Nanobody designs against a Pseudomonas phage tail assembly chaperone

The target is a phage tail assembly chaperone protein from Pseudomonas, or possibly one domain of it: MIYAKWIEADARFAFSLADNGGQQITASMRDALLSEEAAGKVIMPDANGLPVVVAPSPTAEQSAARERAWRDQALSAVMGIRDRHRDQKEINVPTTLSDEQFNELLMYMQALRDWPQSVDFPAPGHRPGGPVWIGSANDQV

The starting binder is a nanobody (VHH), numbered sequentially along its chain: QVQLQESGGGLVQPGGSLRLSCAASGSLSDLLSVGWYRQPPGKQREWVATIIPRLGEFYADSVKGRFAISRDNAKNTVYLQMNDLKPEDTAVYYCNAVKERDFSWGQGTQVTVSS

Co-folded model of the target and the binder:
């Protein structure tokens, strides 16, 4: 019989054989939780105060890397559309995009390039949004 | 964000058995833990059983030896086999999962143990 109590001041669980007001768990569960913590996981209380294993928070470095990878992928996804419009203009054939759509595309691509310099970087909820028509245009390869 | 759907609750006599199911919207292999909680009438929700995929199954003392948690990865479903049911086991049973840092809960399934 082990009592697991979340200690707010330390942001950690205290495990005790004596009743500390915490949740009752088994010794084998305590050992499993500590084994997961030693392997790099974090022990947090759930809504019931029970100790559970969660993934560690991403570091600032990891979050930045994720957002740069997303940005590179987003740029790559629209590169063909930009190149096609420029080729069409160069050979004087009707363009698939209007001039307004092409300007929107270039503004979007610039916002993507500037994403790592934004004050909101690396928060994924503030990623630059693309023009609404961009999904249809990507299908013209 | 994992979606969980419990099923299998019902009315059962003392000493009886019941199997609860928790269907997950994604792969069970992506989860750090899956477990069952219950809320008896007029009481706080309490822990019942947990699978930690790397380490095994864990049970609250009140159900140890009577309940068994298991999983079917092909069906993305976790089960709670409840044997030797007692009136004290009457509760709404909730499935819970942890993926990364997110906690997900099902809506619950009622189990009533009454003669």
């Amino acid at each position: 019989m082990i009592y697991a109590k979340w200690i707010e001041a330390d942001a950690r669980f205290a495990f005790s054989l004596a009743d500390n007001g915490g949740q009752q768990i088994t010794a084998s569960m305590r050992d499993a939780l500590l084994s997961e913590e030693a392997a790099g996981k974090v022990i947090m209380p759930d809504a019931n105060g029970l100790p559970v294993v969660v993934a560690p928070s991403p570091t600032a470095e990891q979050s930045a890397a994720r957002e740069r990878a997303w940005r590179d992928q987003a740029l790559s996804a629209v590169m063909g559309i930009r190149d096609r419009h420029r080729d069409q203009k160069e050979i004087n054939v009707p363009t698939t995009l209007s001039d307004e759509q092409f300007n929107e595309l270039l503004m979007y691509m610039q916002a993507l390039r500037d994403w790592p310099q934004s004050v909101d970087f690396p928060a994924p909820g503030h990623r630059p949004g693309g023009p609404v028509w961009i999904g249809s245009a990507n299908d013209q390869v | 964000q994992v979606q969980l759907q419990e099923s299998g609750g019902g009315l059962v006599q003392p000493g009886g058995s019941l199997r609860l199911s928790c269907a997950a919207s994604g792969s069970l292999s992506d989860l750090l833990s899956v477990g069952w909680y219950r809320q008896p009438p007029g009481k706080q929700r309490e822990w019942v059983a947990t699978i930690i995929p790397r380490l095994g199954e864990f049970y609250a003392d009140s159900v140890k030896g009577r309940f068994a948690i298991s999983r079917d990865n092909a069906k993305n479903t976790v089960y709670l086999q409840m044997n030797d049911l007692k009136p004290e086991d009457t509760a709404v049973y909730y499935c819970n999962a942890v993926k990364e840092r997110d906690f997900s809960w099902g809506q619950g399934t009622q189990v009533t143990v009454s003669s």

Every structure and binding outcome here is predicted by computation, and none is measured.

Candidate 1. The replacement is F58P in the binder's CDR2, where the phenylalanine rests against helical target residues S28, M29 and A32. Predicted affinity falls sharply. No reliable bound arrangement emerges, so there are no new contacts to read. Proline cannot cover the helix as an aromatic ring does, and it also restricts the backbone, so the cause could be lost surface, a distorted CDR2 or both.

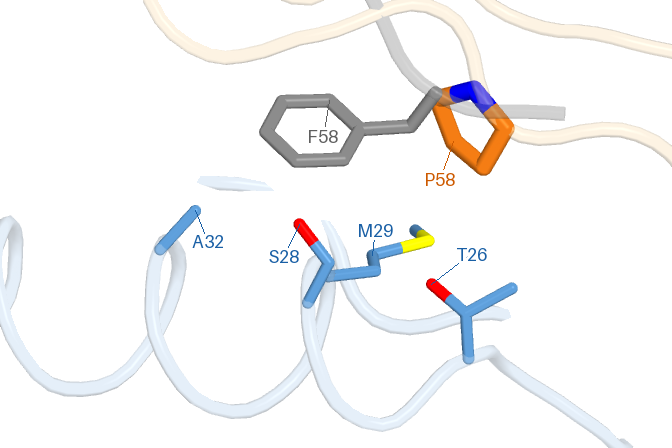
F58P beside target T26, S28, M29 and A32, with the old side chain in gray, the new one in orange and target residues in blue, as in all the close-ups. In every panel, a dashed line is a polar contact in that particular model; some don't hold up in repeat predictions, and the text doesn't count them.

Candidate 2. L55I/R101L alters both CDR2 and CDR3. Binder L55 touches target A32 and E36, while binder R101 hydrogen-bonds to the backbone of target A55 and lies along A55 and S57. The pair badly underperforms the parent in silico, and the complex cannot be modelled with confidence. Leucine has no side-chain donor to replace arginine's, and isoleucine branches closer to the backbone than leucine does. Either could matter, but their effects are not separated here.

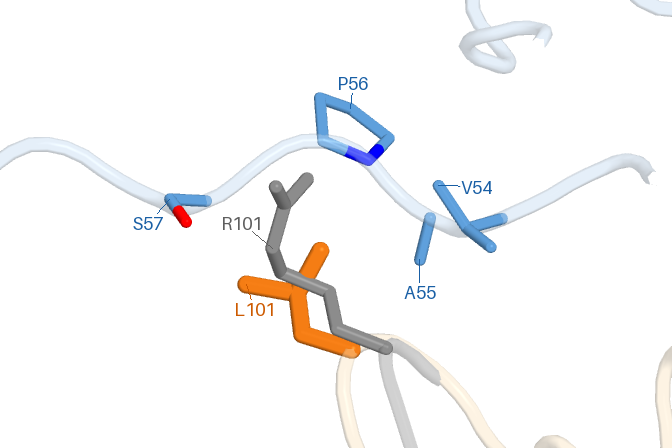
R101L with target V54, A55, P56 and S57.

Candidate 3. F58S puts a small polar residue in place of the binder ring that covers target S28, M29 and A32. This is computed to be strongly unfavorable, again with no dependable binding geometry. Serine does not constrain the backbone as proline does, so the simplest explanation for both results is that this stretch of helix needs a broad nonpolar side chain over it.

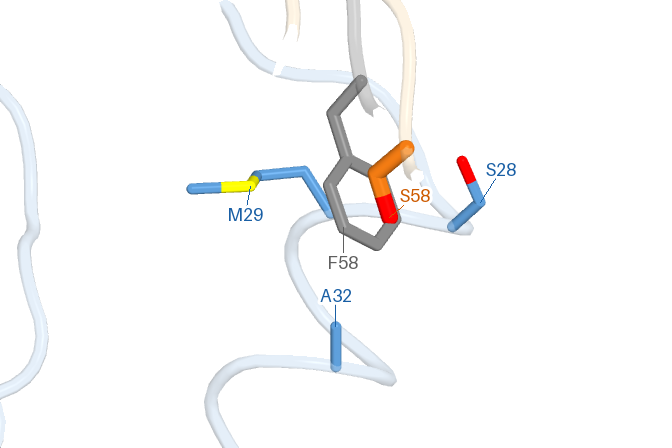
F58S with target S28, M29 and A32.

Candidate 4. L32Y lies in the binder's CDR1, where the leucine contacts target K41, V54 and A55. Predicted affinity rises, and the candidate becomes the parent. Tyrosine keeps those partners and also reaches target V53, although binder Y37 loses its contact with target L50. The larger, flat ring probably covers more of the valine-rich strand while still lying against the hydrocarbon stem of the lysine.

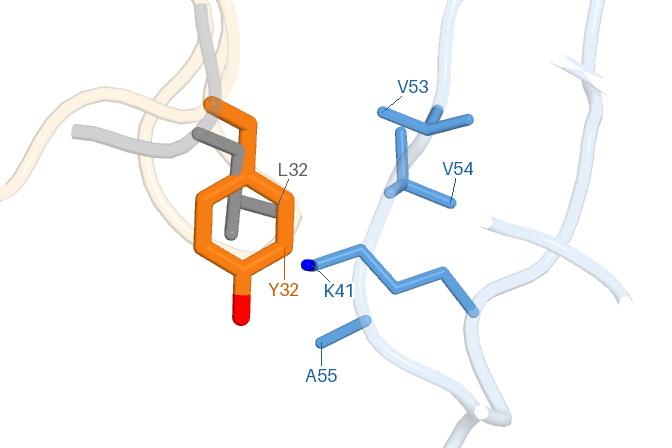
L32Y with target K41, V53, V54 and A55.

Candidate 5. Y32D exchanges the binder tyrosine, which spans target K41, V53, V54 and A55, for a short acidic residue. Predicted affinity drops steeply, and the binder finds no credible placement. An aspartate might in principle pair with target K41, but the rest of the patch is nonpolar. Losing the ring and bringing a charge up to the valines probably costs more than such a pairing could return.

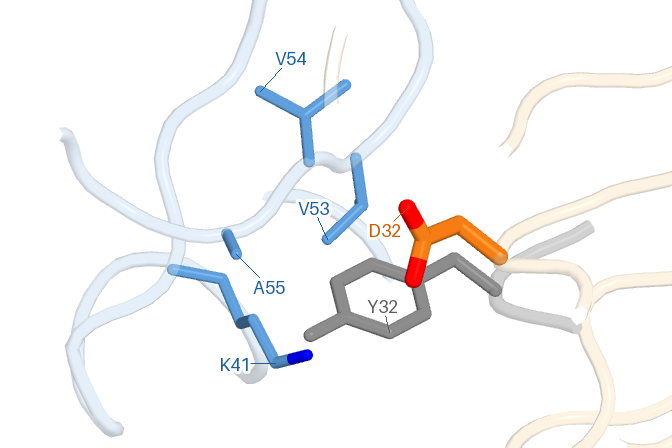
Y32D with target K41, V53, V54 and A55.

Candidate 6. Y32F removes only the hydroxyl from the binder ring that meets target K41, V53, V54 and A55. Predicted affinity is essentially unchanged, and the parent keeps Y32. Phenylalanine touches the same target residues as tyrosine. This suggests that the ring supplies the benefit at this position and that the hydroxyl adds little.

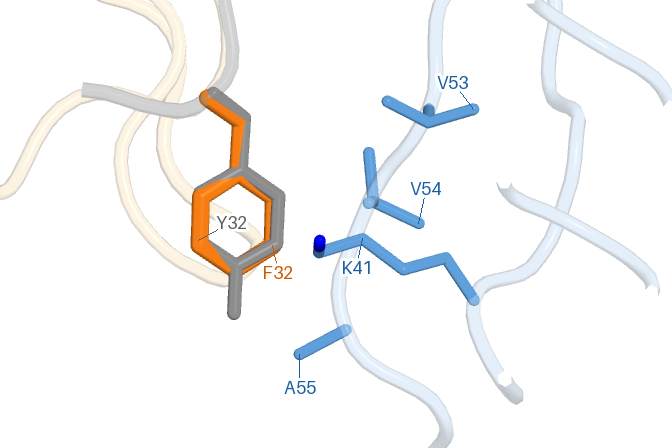
Y32F with target K41, V53, V54 and A55.

Candidate 7. V98Y enlarges a residue in the binder's CDR3 that, in the present parent, sits against target V52. The candidate underperforms by a wide margin in silico. The nanobody is modelled in a different orientation, with Y98 hydrogen-bonded to target Y108, outside the original site. That bond belongs to another binding mode and is no addition to the parent's interface. A likely reading is that tyrosine is too bulky for the space beside the target strand.

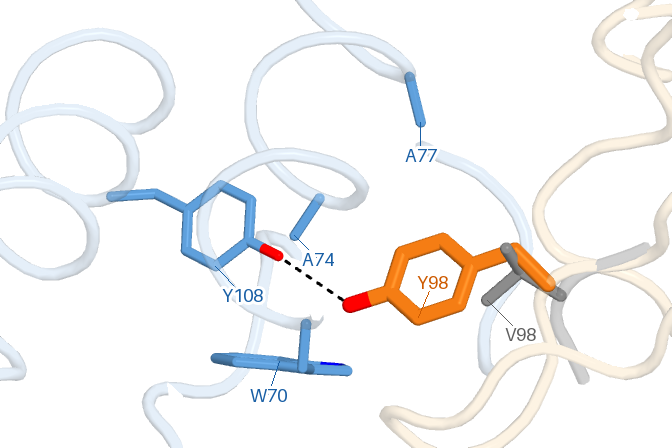
V98Y with target W70, A74, A77 and Y108, the old binder superposed on the candidate's pose.

Candidate 8. L55I/V98Y combines replacements at binder L55, next to target A32 and E36, and binder V98, next to target V52. The combination is computed to be highly unfavorable and yields no trustworthy complex. V98Y alone already causes a large loss, so it could account for this one. L55I does not rescue it, and the effect of the isoleucine by itself remains unknown.

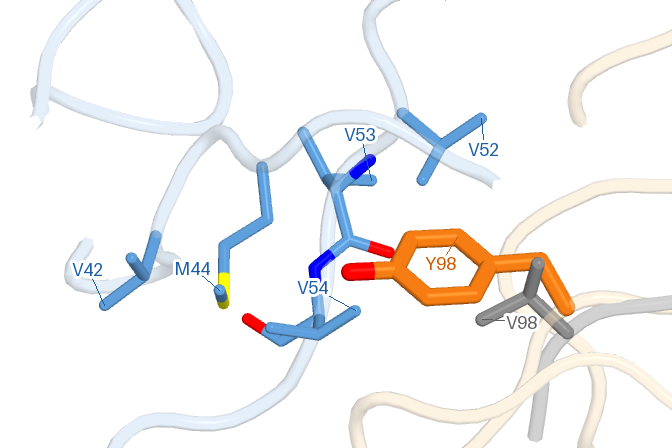
V98Y with target V42, M44, V52, V53 and V54, the candidate superposed on the parent's pose.

Candidate 9. F58N/F103Y replaces two binder phenylalanines: F58, over target S28, M29 and A32, and F103 in CDR3, against target D46, V52 and V54. Predicted affinity falls far below the parent's, with no well-defined docking. Asparagine, like serine and proline, lacks the broad nonpolar face of F58, so the result fits the earlier ones at that position. The added hydroxyl at 103 may contribute, but the pair cannot show this.

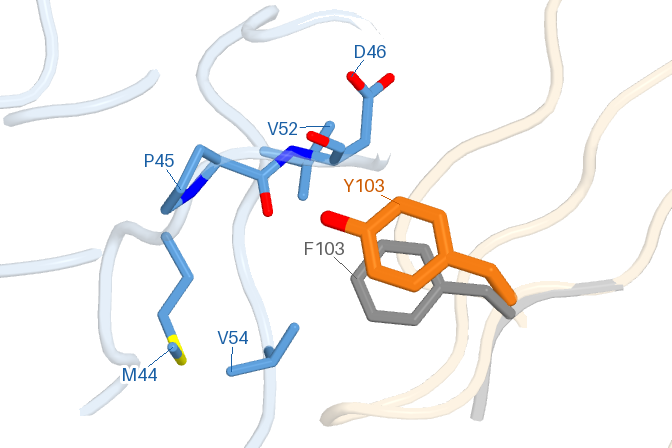
F103Y with target M44, P45, D46, V52 and V54, the candidate superposed on the parent's pose.

Candidate 10. Y32N places a small neutral amide where the binder's ring contacts target K41, V53, V54 and A55. It underperforms the parent in silico, though less severely than Y32D. Asparagine touches target V53 and hydrogen-bonds to its backbone, but no longer reaches K41, V54 or A55. The new bond apparently does not make up for the lost coverage. The milder loss may reflect asparagine's lack of charge and its ability to donate a hydrogen bond.

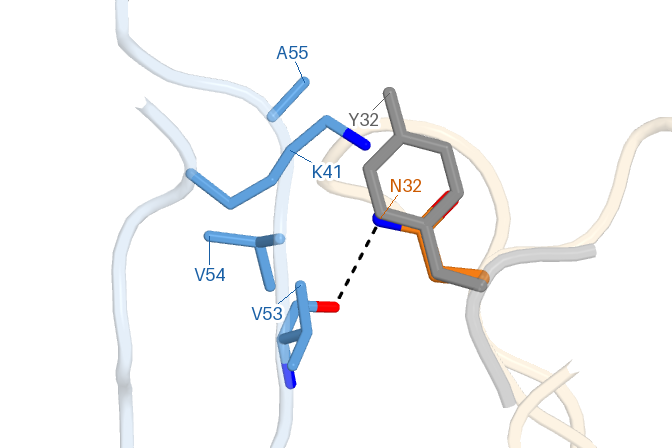
Y32N with target K41, V53, V54 and A55.

Candidate 11. T50K lengthens and charges a residue in the binder's CDR2 that only grazes target L50. The replacement is computed to be very unfavorable. The lysine reaches target M29 and binder Y37 regains its contact with target L50, while binder R45 loses a hydrogen bond to target N48. These shifts alone do not readily explain so large a loss. One possibility is the cost of burying a positive charge among nonpolar residues with no acidic partner.

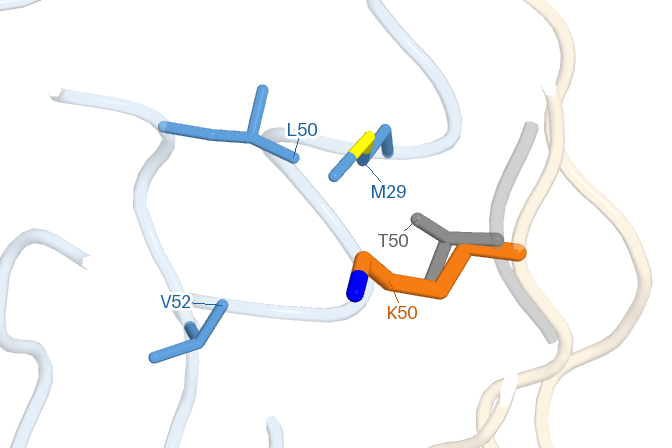
T50K with target M29, L50 and V52.

Candidate 12. V98L/E100R makes two replacements in the binder's CDR3. V98 contacts target V52, and E100 forms a backbone-to-backbone hydrogen bond with target A55. Predicted affinity plunges, and the model settles on no convincing complex. Leucine may crowd the strand, as tyrosine seems to at 98. Arginine could in principle keep the backbone bond, but it reverses the charge next to binder R101 and may unsettle the loop. Neither can be singled out.

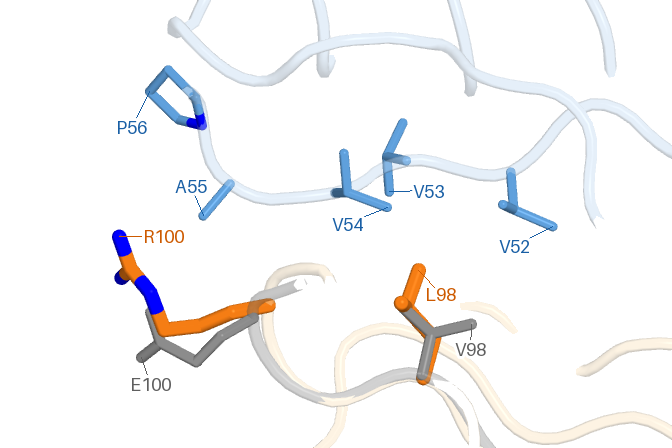
V98L/E100R with target V52, V53, V54, A55 and P56, the candidate superposed on the parent's pose.

Candidate 13. R101Y replaces the binder arginine that, in this parent, runs along target A55, P56 and S57 and hydrogen-bonds to both S57 and the A55 backbone. The computed effect is strongly unfavorable, leaving the binder's position unresolved. A rigid ring probably cannot follow this target loop and bond to it as the long, flexible arginine does. The loss in candidate 2, which carries leucine here, is consistent with that reading.

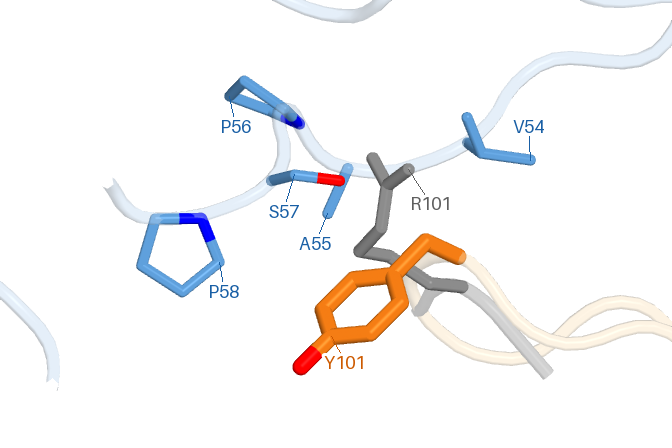
R101Y with target V54, A55, P56, S57 and P58.

Candidate 14. I52F/L55H changes two residues in the binder's CDR2. I52 makes only slight contact with target L33, and L55 leans on target A32 and E36. The pair outperforms the parent in silico, and both replacements are carried forward. F52 now lies against target M29 and L33, while H55 keeps the leucine's partners and adds a hydrogen bond to E36. Binder R54 also recovers the salt bridge with target E36 seen in the starting design. The phenyl ring plausibly fills space over the nonpolar part of the helix while histidine suits its acidic end, but the gain can be credited only to the pair.

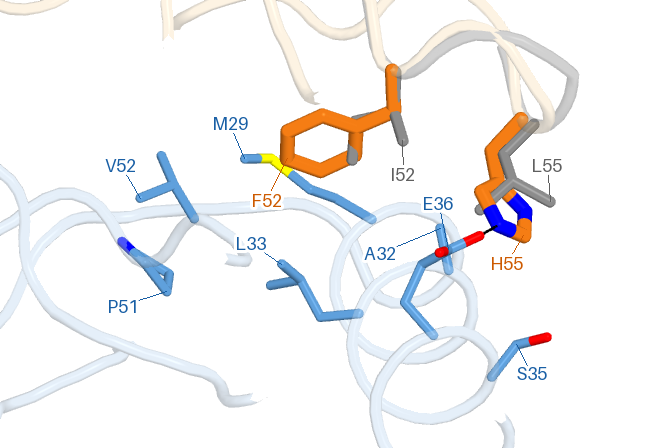
I52F/L55H with target M29, A32, L33, S35, E36, P51 and V52.

Candidate 15. Y32N/S33I changes adjacent residues in the binder's CDR1, where Y32 covers target K41, V53, V54 and A55 and S33 just brushes target V52. Predicted affinity falls relative to the new parent. I33 makes fuller contact with target V52, but N32 is left with only a hydrogen bond to the V53 backbone. The result resembles Y32N alone on the earlier parent, suggesting that any benefit from the isoleucine is too small to offset the missing ring.

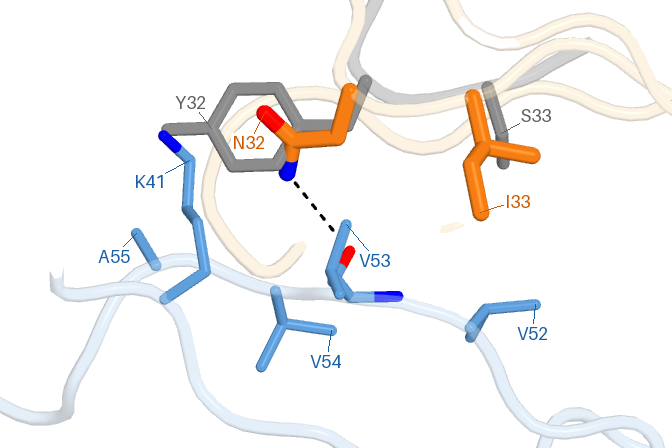
Y32N/S33I with target K41, V52, V53, V54 and A55.

Candidate 16. H55G/F103Y removes the binder side chain that touches target A32 and hydrogen-bonds to E36, and adds a hydroxyl to the binder ring that meets target D46, V52 and V54. In silico, the candidate greatly underperforms the parent. G55 makes no consistent target contact. Y103 hydrogen-bonds to the backbone of target P45 and stays against D46 and V52, but leaves V54. Elsewhere, binder S33 gains contact with target V52 and a bond to the V53 backbone, and binder F52 reaches target A32. Meanwhile binder R45 loses its packing and a hydrogen bond with target N48, and binder W47 parts from target Q23. The interface seems to shift, with the new contacts worth less than the lost ones, and either replacement could be responsible.

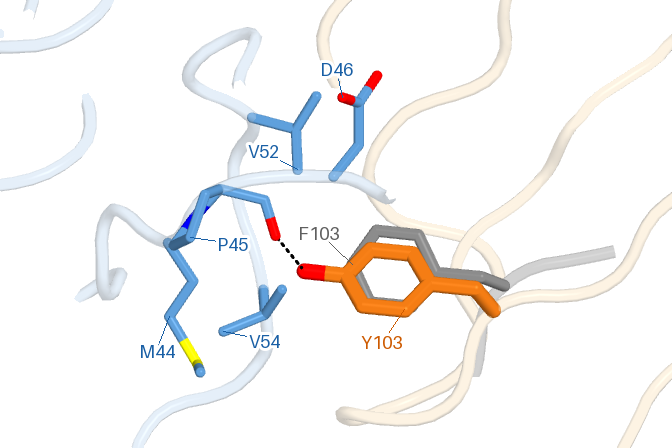
F103Y with target M44, P45, D46, V52 and V54.

The best design overall is candidate 14, which carries L32Y/I52F/L55H. Its predicted affinity is far above that of the starting nanobody, and its interface is modelled with moderate confidence.

Its sequence is: QVQLQESGGGLVQPGGSLRLSCAASGSLSDLYSVGWYRQPPGKQREWVATIFPRHGEFYADSVKGRFAISRDNAKNTVYLQMNDLKPEDTAVYYCNAVKERDFSWGQGTQVTVSS

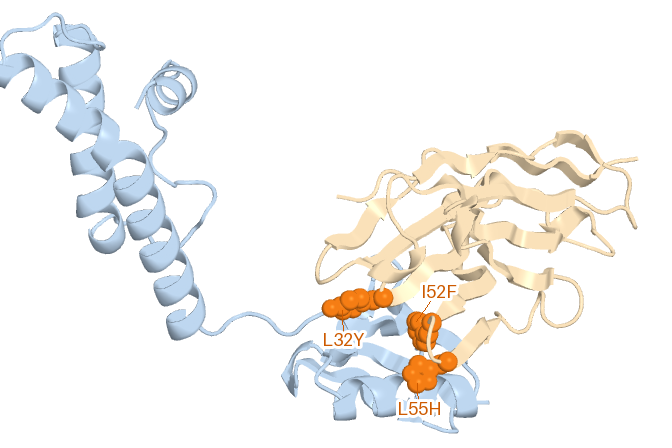
The whole final complex, with the target in pale blue, the binder in pale orange and the side chains that differ from the start as orange spheres.

On the target helix, the predictions favor broad nonpolar cover of S28, M29, A32 and L33, supplied by binder F58 and F52, with polar partners for E36, supplied by binder H55 and R54. The support for F52 and H55 applies to the two together. On the target strand, they favor an aromatic ring at binder position 32, either tyrosine or phenylalanine, spanning K41 and V53 to A55. Binder F103 covers target D46, V52 and V54, and position 98 is best left as a compact valine.

Along the target loop from A55 to S57, the favored design keeps the backbone bond from binder E100 and the hydrogen-bonding arginine at 101. Its framework also takes part, though these residues are never varied: binder Y37 bonds to target D46, R45 bonds to target N48, and W47 rests on target Q23, M29 and L50.

The predictions argue against small or polar residues in place of the binder's rings at 32 and 58, lysine at 50, and tyrosine at 98 or 101. They favor keeping the nonpolar patches covered and adding hydrogen bonds only where that cover is preserved.